# Side-chain replacements in a minibinder against a DUF302 protein

An asparagine lay among the largely hydrophobic strand residues of the site considered here, on a DUF302 domain-containing protein from Archaeoglobaceae. Every structure described below was modelled, and each gain, loss or lack of change was estimated by computer rather than measured.

Target sequence: MVGYGKVVDLGFDEAVERVKERLAEEGFSVVCEIDVGKTIREKIGKEIGRYVILGACNPHHSFNVLSANREFGLLMPCNVVVYSLDDGVHISAITPLALAQQFGDERITETAGEVEESLKRVIDSI

Starting binder: SSDLTEADRKAIQEMEAMISIALLDEDGRTGFTVEDALEFLDVLAEEGLPPRFVRAFRRILEAAR

Computed backbone of the complex, before any changes:
Amino acid sequence: MVGYGKVVDLGFDEAVERVKERLAEEGFSVVCEIDVGKTIREKIGKEIGRYVILGACNPHHSFNVLSANREFGLLMPCNVVVYSLDDGVHISAITPLALAQQFGDERITETAGEVEESLKRVIDSI
Amino acid sequence: SSDLTEADRKAIQEMEAMISIALLDEDGRTGFTVEDALEFLDVLAEEGLPPRFVRAFRRILEAAR
Repeated sequence: MVGYGKVVDLGFDEAVERVKERLAEEGFSVVCEIDVGKTIREKIGKEIGRYVILGACNPHHSFNVLSANREFGLLMPCNVVVYSLDDGVHISAITPLALAQQFGDERITETAGEVEESLKRVIDSI
Repeated sequence: SSDLTEADRKAIQEMEAMISIALLDEDGRTGFTVEDALEFLDVLAEEGLPPRFVRAFRRILEAAR
């Protein structure tokens, strides 16, 4: 799986808030926020640093792809991740088009392309 | 079941992130491996993630080994 992302000159909490703001401007709602660093520690005892998933959902896109293939729920909601490494705070969004093309359905591919373009704009604007 | 619960949706999203971390951590900075992701998946299966998603996720991780 491939993501589209960059390192930003923001604090971790500020980056999370900025991502949420830009997602909203593109028509996505954040339907879940998962503290992955904590979850990994609790479930398997490993440390990976600060890492959060923001699950972004556009209901119309979701309806379109699930109507075409229920298994597409494996790729939903669209994840945007924010995590800290020694070189700064990273933000990265899923790039669903390449994965969607493997399903061979034009409705899924078209929607995935639109989603990918929107998510790239979100990342680019931060 | 044919309907996903809130817990199922969260588990799916968590597992997708674990796959991404395991496959994209090329320089090993996090130390999170495909084997760790498989262990995480086993925990989600024990917590009730529907078997069809467990099988799909396992297939993806096994192909990456």

The 65-residue starting binder had no reliably predicted position on the target. Each step made one or two replacements in the parent, the best binder up to that point.

## Step 1: Leu44Pro

Leu44Pro, in the binder's second helix, was predicted to be deleterious. Neither version docked convincingly, so contacts offered no explanation, although proline generally disrupts helices. The starting binder remained the parent.

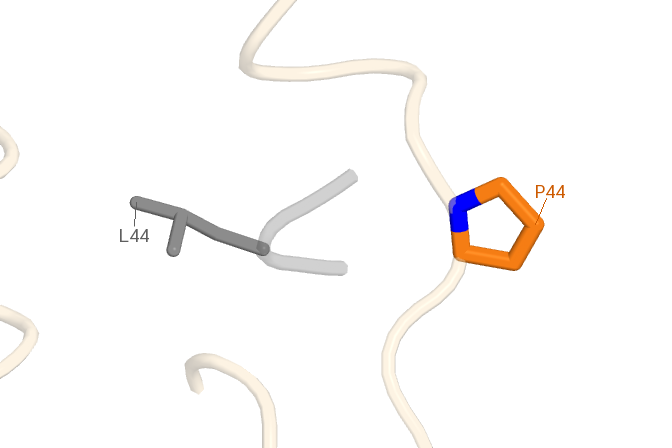
Leu44Pro, with the old binder laid onto the new pose and no target residue near enough to draw; close-ups show old side chains in gray, new ones in orange and target residues in blue. Only one of the repeated predictions is pictured each time, with dashes for its possible hydrogen bonds; the text counts only contacts that most of the models share.

## Step 2: Glu16Asn and Leu44Glu

Together, Glu16Asn and Leu44Glu had a large positive predicted effect. A defined complex emerged. Asn16, in the first helix, hydrogen-bonded to the backbone of target Leu74 and packed against target Leu75, while Glu44 formed a salt bridge with target Lys43. A neutral amide suits exposed backbone, and a carboxylate complements lysine, but their separate contributions were unknown. Both were carried forward.

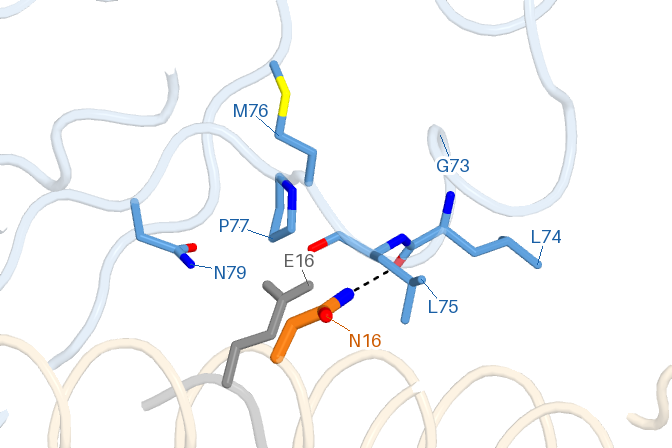
Glu16Asn beside target Leu74, Leu75 and Asn79.

## Step 3: Leu23Gln and Asp36Ser

Leu23Gln with Asp36Ser was predicted to be strongly deleterious. In the parent, Leu23 in the first helix lay against target Val2 and Leu99, and Asp36 in the second formed a salt bridge with target Lys46. The variant had no dependable placement, possibly through the loss of hydrophobic packing, charge pairing or both.

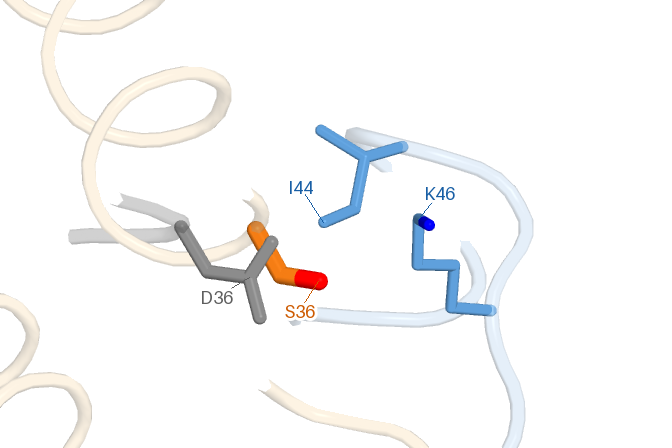
Asp36Ser with target Ile44 and Lys46.

## Step 4: Ala56Arg

The predicted effect of Ala56Arg, in the third helix, was strongly negative. Alanine had only grazed target Leu75, yet with arginine the docking became uncertain. A long, charged side chain may not have fitted beside this hydrophobic surface.

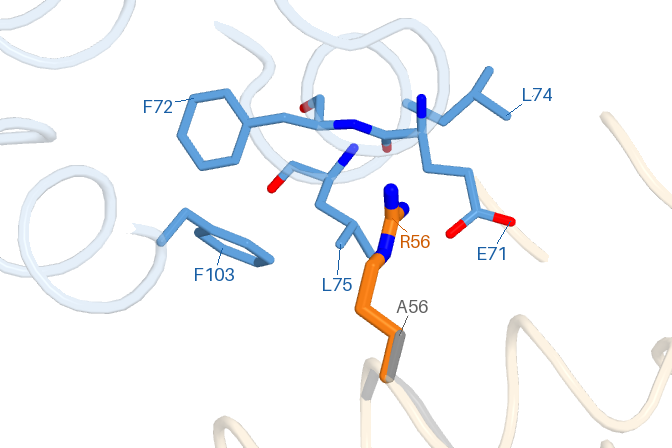
Ala56Arg laid onto the parent's pose, near target Glu71, Leu74 and Leu75.

## Step 5: Glu39Val and Ile60Val

Combining Glu39Val and Ile60Val was predicted to be highly deleterious. Glu39 in the second helix had rested on target Ile44, and Ile60 in the third on target Leu75 and Phe103. No convincing complex remained. Valine shortened both side chains and may have left gaps, but neither replacement was tested alone.

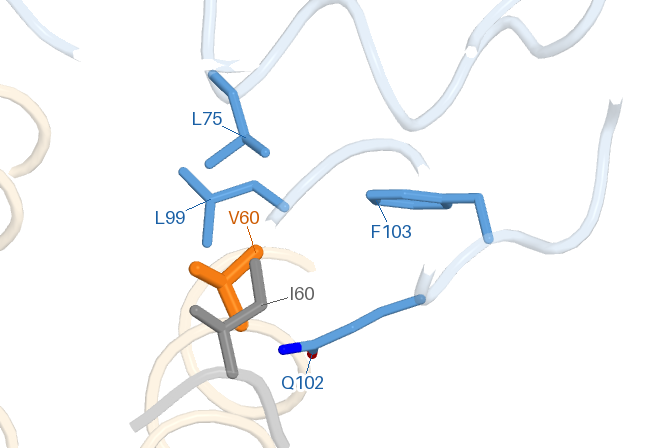
Ile60Val near target Leu75, Leu99 and Phe103.

## Step 6: Ser20Thr

Ser20Thr, in the first helix, was predicted to be beneficial. Serine had hydrogen-bonded to target Asn79 and touched target Ile94. Threonine kept these contacts and also packed against target Ile53 and Asn79, its added methyl group apparently suiting the hydrophobic surroundings.

Nearby, binder Asn16 gained hydrogen bonds to target Asn79 and the backbone of target Leu75, although binder Leu23 and Leu24 lost some packing. This variant became the parent.

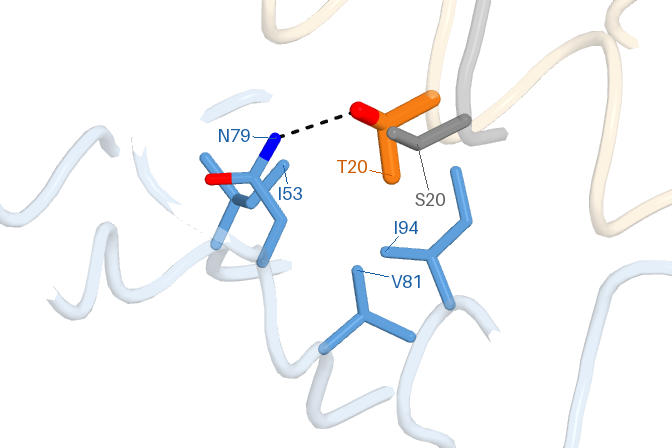
Ser20Thr among target Ile53, Asn79, Val81 and Ile94.

## Step 7: Leu24Gln and Glu26Asp

For Leu24Gln with Glu26Asp, the predicted effect was large and negative. Leu24, in the first helix, had packed on target Val81 and Ile94; glutamine instead touched target Gly3 and hydrogen-bonded to target Ser92. In the following binder loop, the shorter Asp26 lost glutamate's hydrogen bond to the backbone of target Val2. The new polar contacts apparently did not offset the losses.

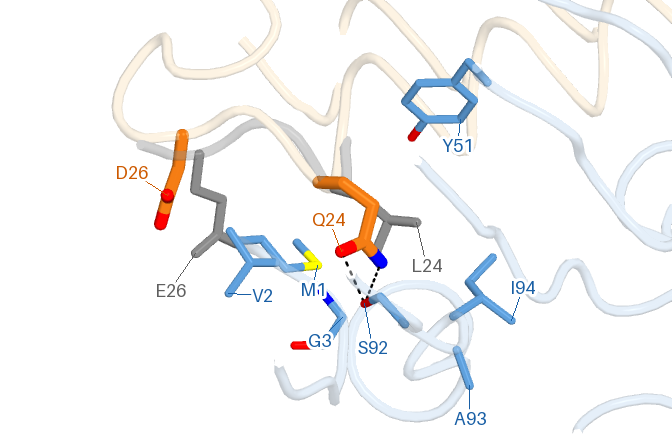
Leu24Gln and Glu26Asp near target Met1, Val2, Ser92 and Ile94.

## Step 8: Leu24Lys

Leu24Lys was predicted to be severely deleterious. Leucine's packing on target Val81 and Ile94 gave way to an unresolved binding position. This single replacement suggested that the strand surface needed a nonpolar partner, consistent with the glutamine variant.

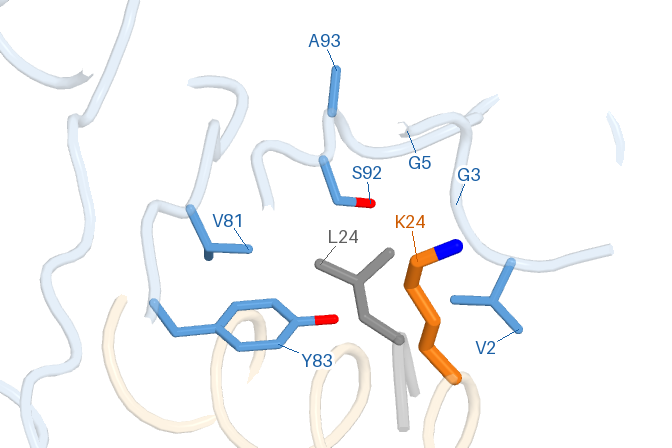
Leu24Lys near target Val81, Tyr83 and Ser92.

## Step 9: Glu39Gln and Phe40Thr

The pair Glu39Gln and Phe40Thr had a strongly negative predicted effect. Gln39 preserved the contact with target Ile44. However, the Phe40 ring in the second helix had spanned target Thr39, Lys43 and Ile44, whereas threonine reached only the lysine. Losing the ring seemed the likelier cause, although the pairing left this unproven.

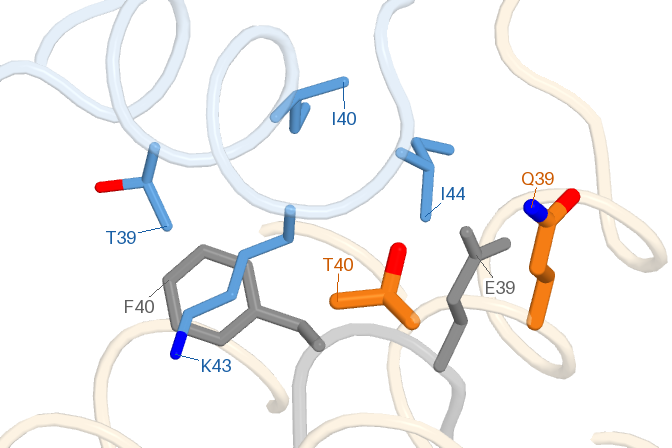
Glu39Gln and Phe40Thr beside target Thr39, Ile40, Lys43 and Ile44.

## Step 10: Glu39Lys

Glu39Lys was predicted to be essentially neutral. Lysine only brushed target Ile44, on which glutamate had packed. Tolerance of a charge reversal suggested a peripheral position and shifted suspicion in steps 5 and 9 toward the accompanying replacements. The parent kept Glu39.

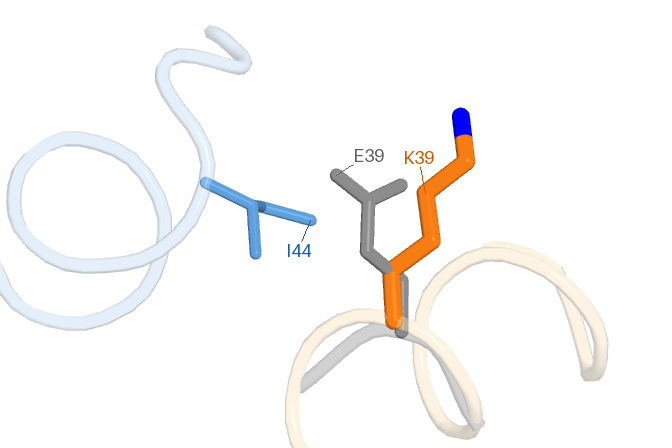
Glu39Lys beside target Ile44.

## Step 11: Phe57Tyr

A negative effect was predicted for Phe57Tyr, in the third helix. Phenylalanine had packed on target Leu74, but tyrosine made no lasting target contact, and binder Asn16 lost its bonds to target Leu75 and Asn79. The added hydroxyl may have been awkward to accommodate in a nonpolar space.

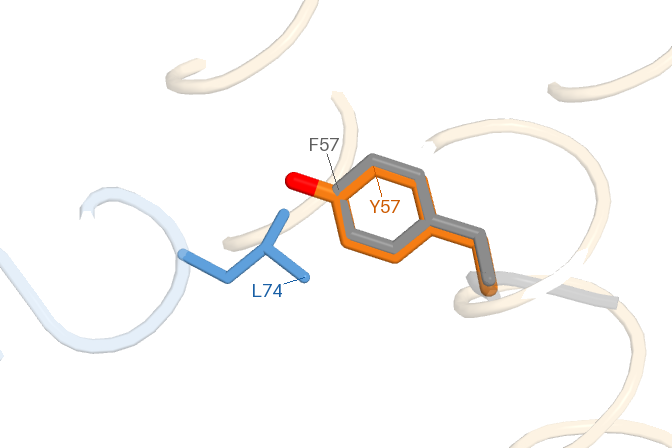
Phe57Tyr near target Leu74, with the old binder laid onto the new pose.

## Step 12: Phe40Asp and Val43Glu

Phe40Asp plus Val43Glu was predicted to be very deleterious. Phe40 had covered target Thr39, Lys43 and Ile44, while Val43, a helical turn away, scarcely reached the latter two. With both acidic, the binder found no reliable placement. The nearby lysine apparently could not compensate for lost hydrophobic cover.

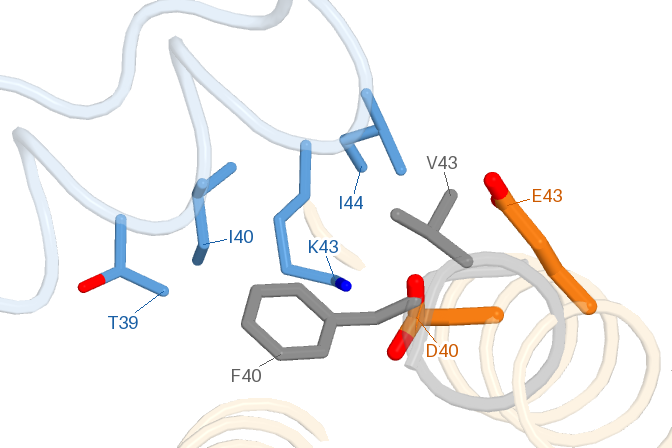
Phe40Asp and Val43Glu facing target Thr39, Ile40, Lys43 and Ile44.

## Step 13: Thr30Tyr

The predicted effect of Thr30Tyr, in the loop after the first helix, was sharply negative. Threonine had packed on target Tyr51 and Tyr83. Tyrosine added target Ile48, Gly49 and Leu85 and a hydrogen bond to the backbone of target Arg50. Meanwhile, binder Ala56 and Ile60 lost contact with target Glu71 and Phe103, respectively. The larger ring may have improved local packing by displacing the rest of the binder.

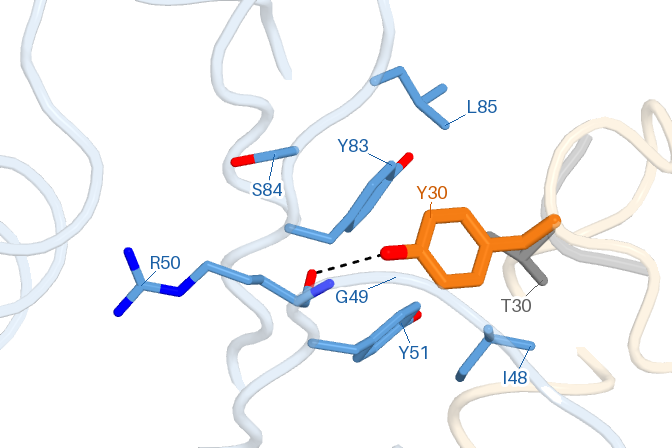
Thr30Tyr among target Ile48, Arg50, Tyr51, Tyr83 and Leu85.

## Step 14: Ala22Val

Ala22Val, in the first helix, was predicted to be beneficial. Neither residue consistently touched the target, so direct contacts did not explain the result. Binder Phe32 and Phe40 gained packing on target Ile48 and Ile40, respectively, while binder Thr20 lost target Ile94 and binder Ile60 lost target Phe103. Valine may have adjusted the binder's internal packing. It was retained in the new parent.

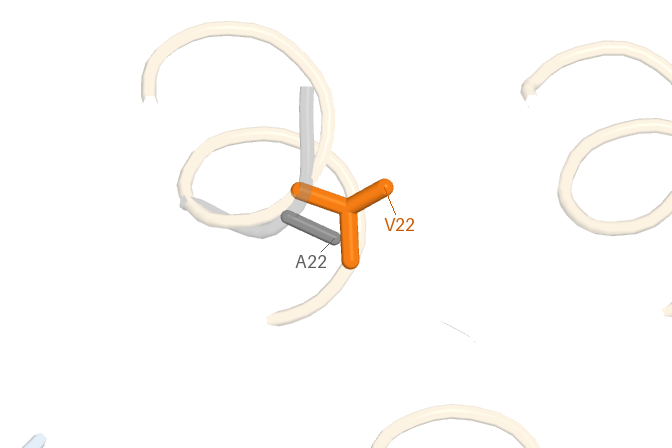
Ala22Val, with no target residue near enough to draw.

## Step 15: Phe57Arg

Phe57Arg had a large negative predicted effect. Once the ring resting on target Leu74 was exchanged for a charged side chain, the complex became ill-defined. Like the milder tyrosine result, this pointed to a nonpolar requirement.

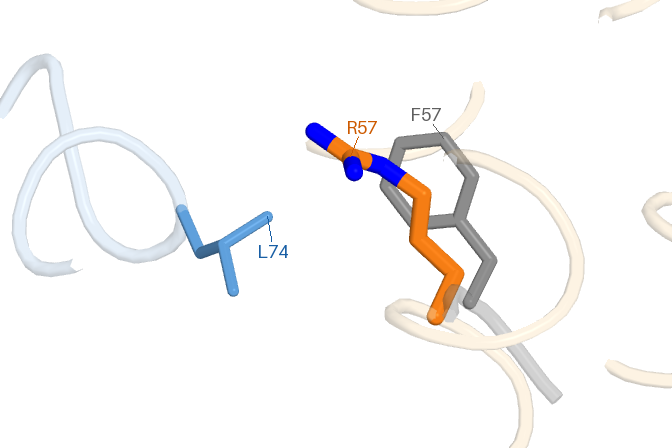
Phe57Arg near target Leu74.

## Step 16: Thr20Gln

Thr20Gln was predicted to be strongly deleterious. Glutamine still hydrogen-bonded to target Asn79, now also through that residue's backbone, and traded packing on target Ile53 for target Val81 and Ile94. However, binder Asn16 lost its bond to target Asn79, and binder Arg59 its salt bridge with target Glu71. The longer side chain probably disturbed the surrounding fit.

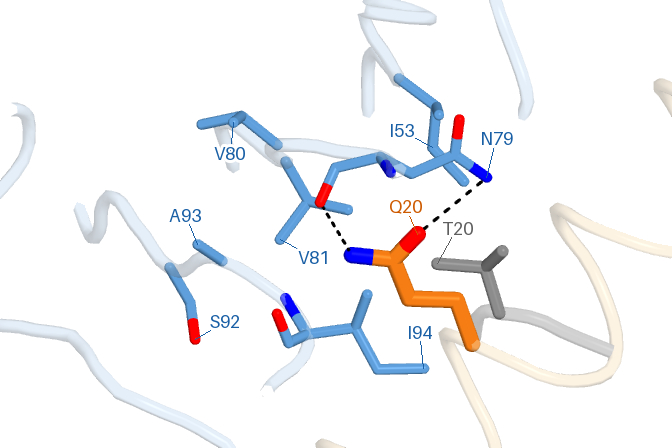
Thr20Gln among target Ile53, Asn79, Val81 and Ile94.

## Step 17: Gly31Trp and Arg59Asn

A strongly negative effect was predicted for Gly31Trp with Arg59Asn. In the binder loop, Trp31 packed on target Ile48 but lacked glycine's backbone hydrogen bond to target Lys46. In the third helix, Asn59 lost arginine's salt bridge with target Glu71. Binder Arg29 also parted from target Asp87. Either replacement could have been responsible.

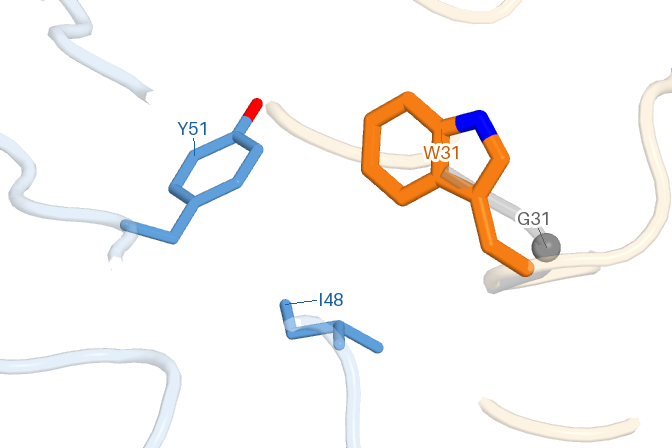
Gly31Trp near target Ile48 and Tyr51.

## Step 18: Thr20His and Thr30Trp

Thr20His and Thr30Trp together were predicted to be highly deleterious. His20 left target Ile53 and Asn79 for target Tyr51 and Tyr83, while Trp30 spread beyond target Tyr51 to target Ile48, Tyr83 and Leu85. Binder Gln13 replaced Asn16 in bonding to target Asn79, suggesting that the added bulk had shifted the first helix.

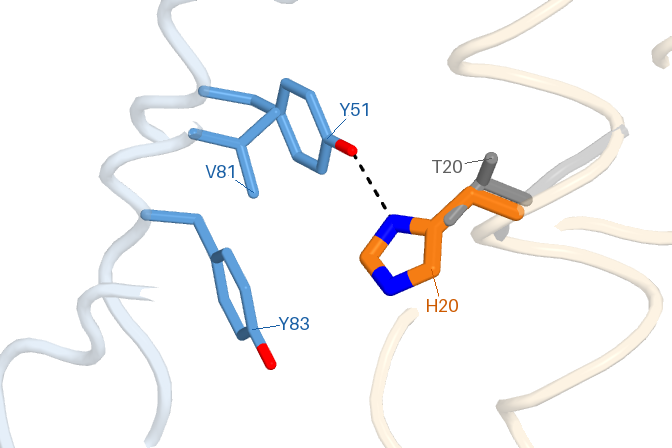
Thr20His near target Tyr51, Val81 and Tyr83, with the old binder laid onto the new pose.

## Step 19: Thr20Gly

For Thr20Gly, the predicted effect was severely negative. Glycine removed the side chain that had bonded to target Asn79 and packed on target Ile53, and no credible docking remained. Smallness alone was apparently insufficient, and glycine may also have destabilized the helix.

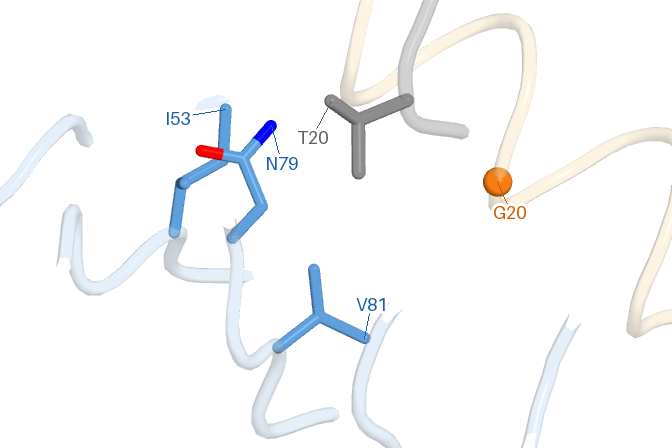
Thr20Gly near target Ile53, Asn79 and Val81.

## The resulting binder

The best design was the parent from step 14, carrying Glu16Asn, Ser20Thr, Ala22Val and Leu44Glu. It had a confidently modelled interface and was predicted to be far better than the starting binder.

Final binder: SSDLTEADRKAIQEMNAMITIVLLDEDGRTGFTVEDALEFLDVEAEEGLPPRFVRAFRRILEAAR

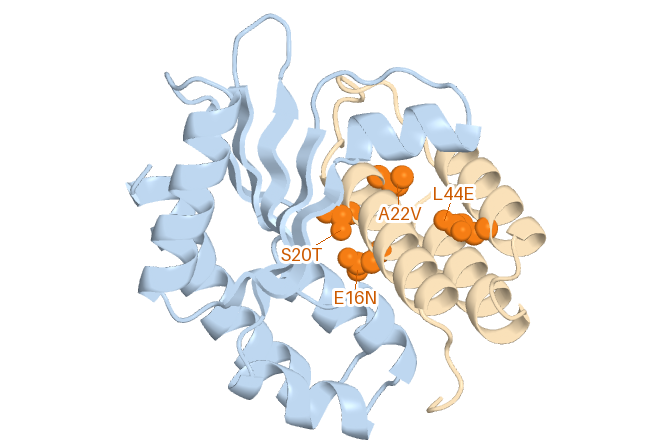
The final complex, with the target pale blue, the binder pale orange and side chains that differ from the start as orange spheres.

## What the predictions favored

At target Asn79, the predictions favored compact hydrogen-bonding partners: binder Asn16, which also bonded to the backbone of target Leu74 and Leu75, and Thr20. At binder position 20, threonine surpassed serine, whereas glutamine and glycine were strongly disfavored.

Around this polar center, the modelled interface called for hydrophobic side chains. Binder Leu23 and Leu24 covered target Ile94, Phe40 lay across target Ile40 and Ile44, and Phe57 and Ile60 met target Leu74. Single replacements argued most clearly against charge at binder positions 24, 56 and 57, and against even an added hydroxyl at 57.

At the edges, the favored design paired opposite charges: binder Asp36 with target Lys46, binder Glu44 and Glu47 with target Lys43, binder Arg29 with target Asp86 and Asp87, and binder Arg59 with target Glu71. None was tested in isolation. Binder position 39 tolerated either charge, and valine was preferred to alanine at 22 despite making no steady target contact.

The predictions also discouraged large aromatics at binder loop position 30 and, less certainly, 31. Added local contacts were of little use when the fit elsewhere deteriorated.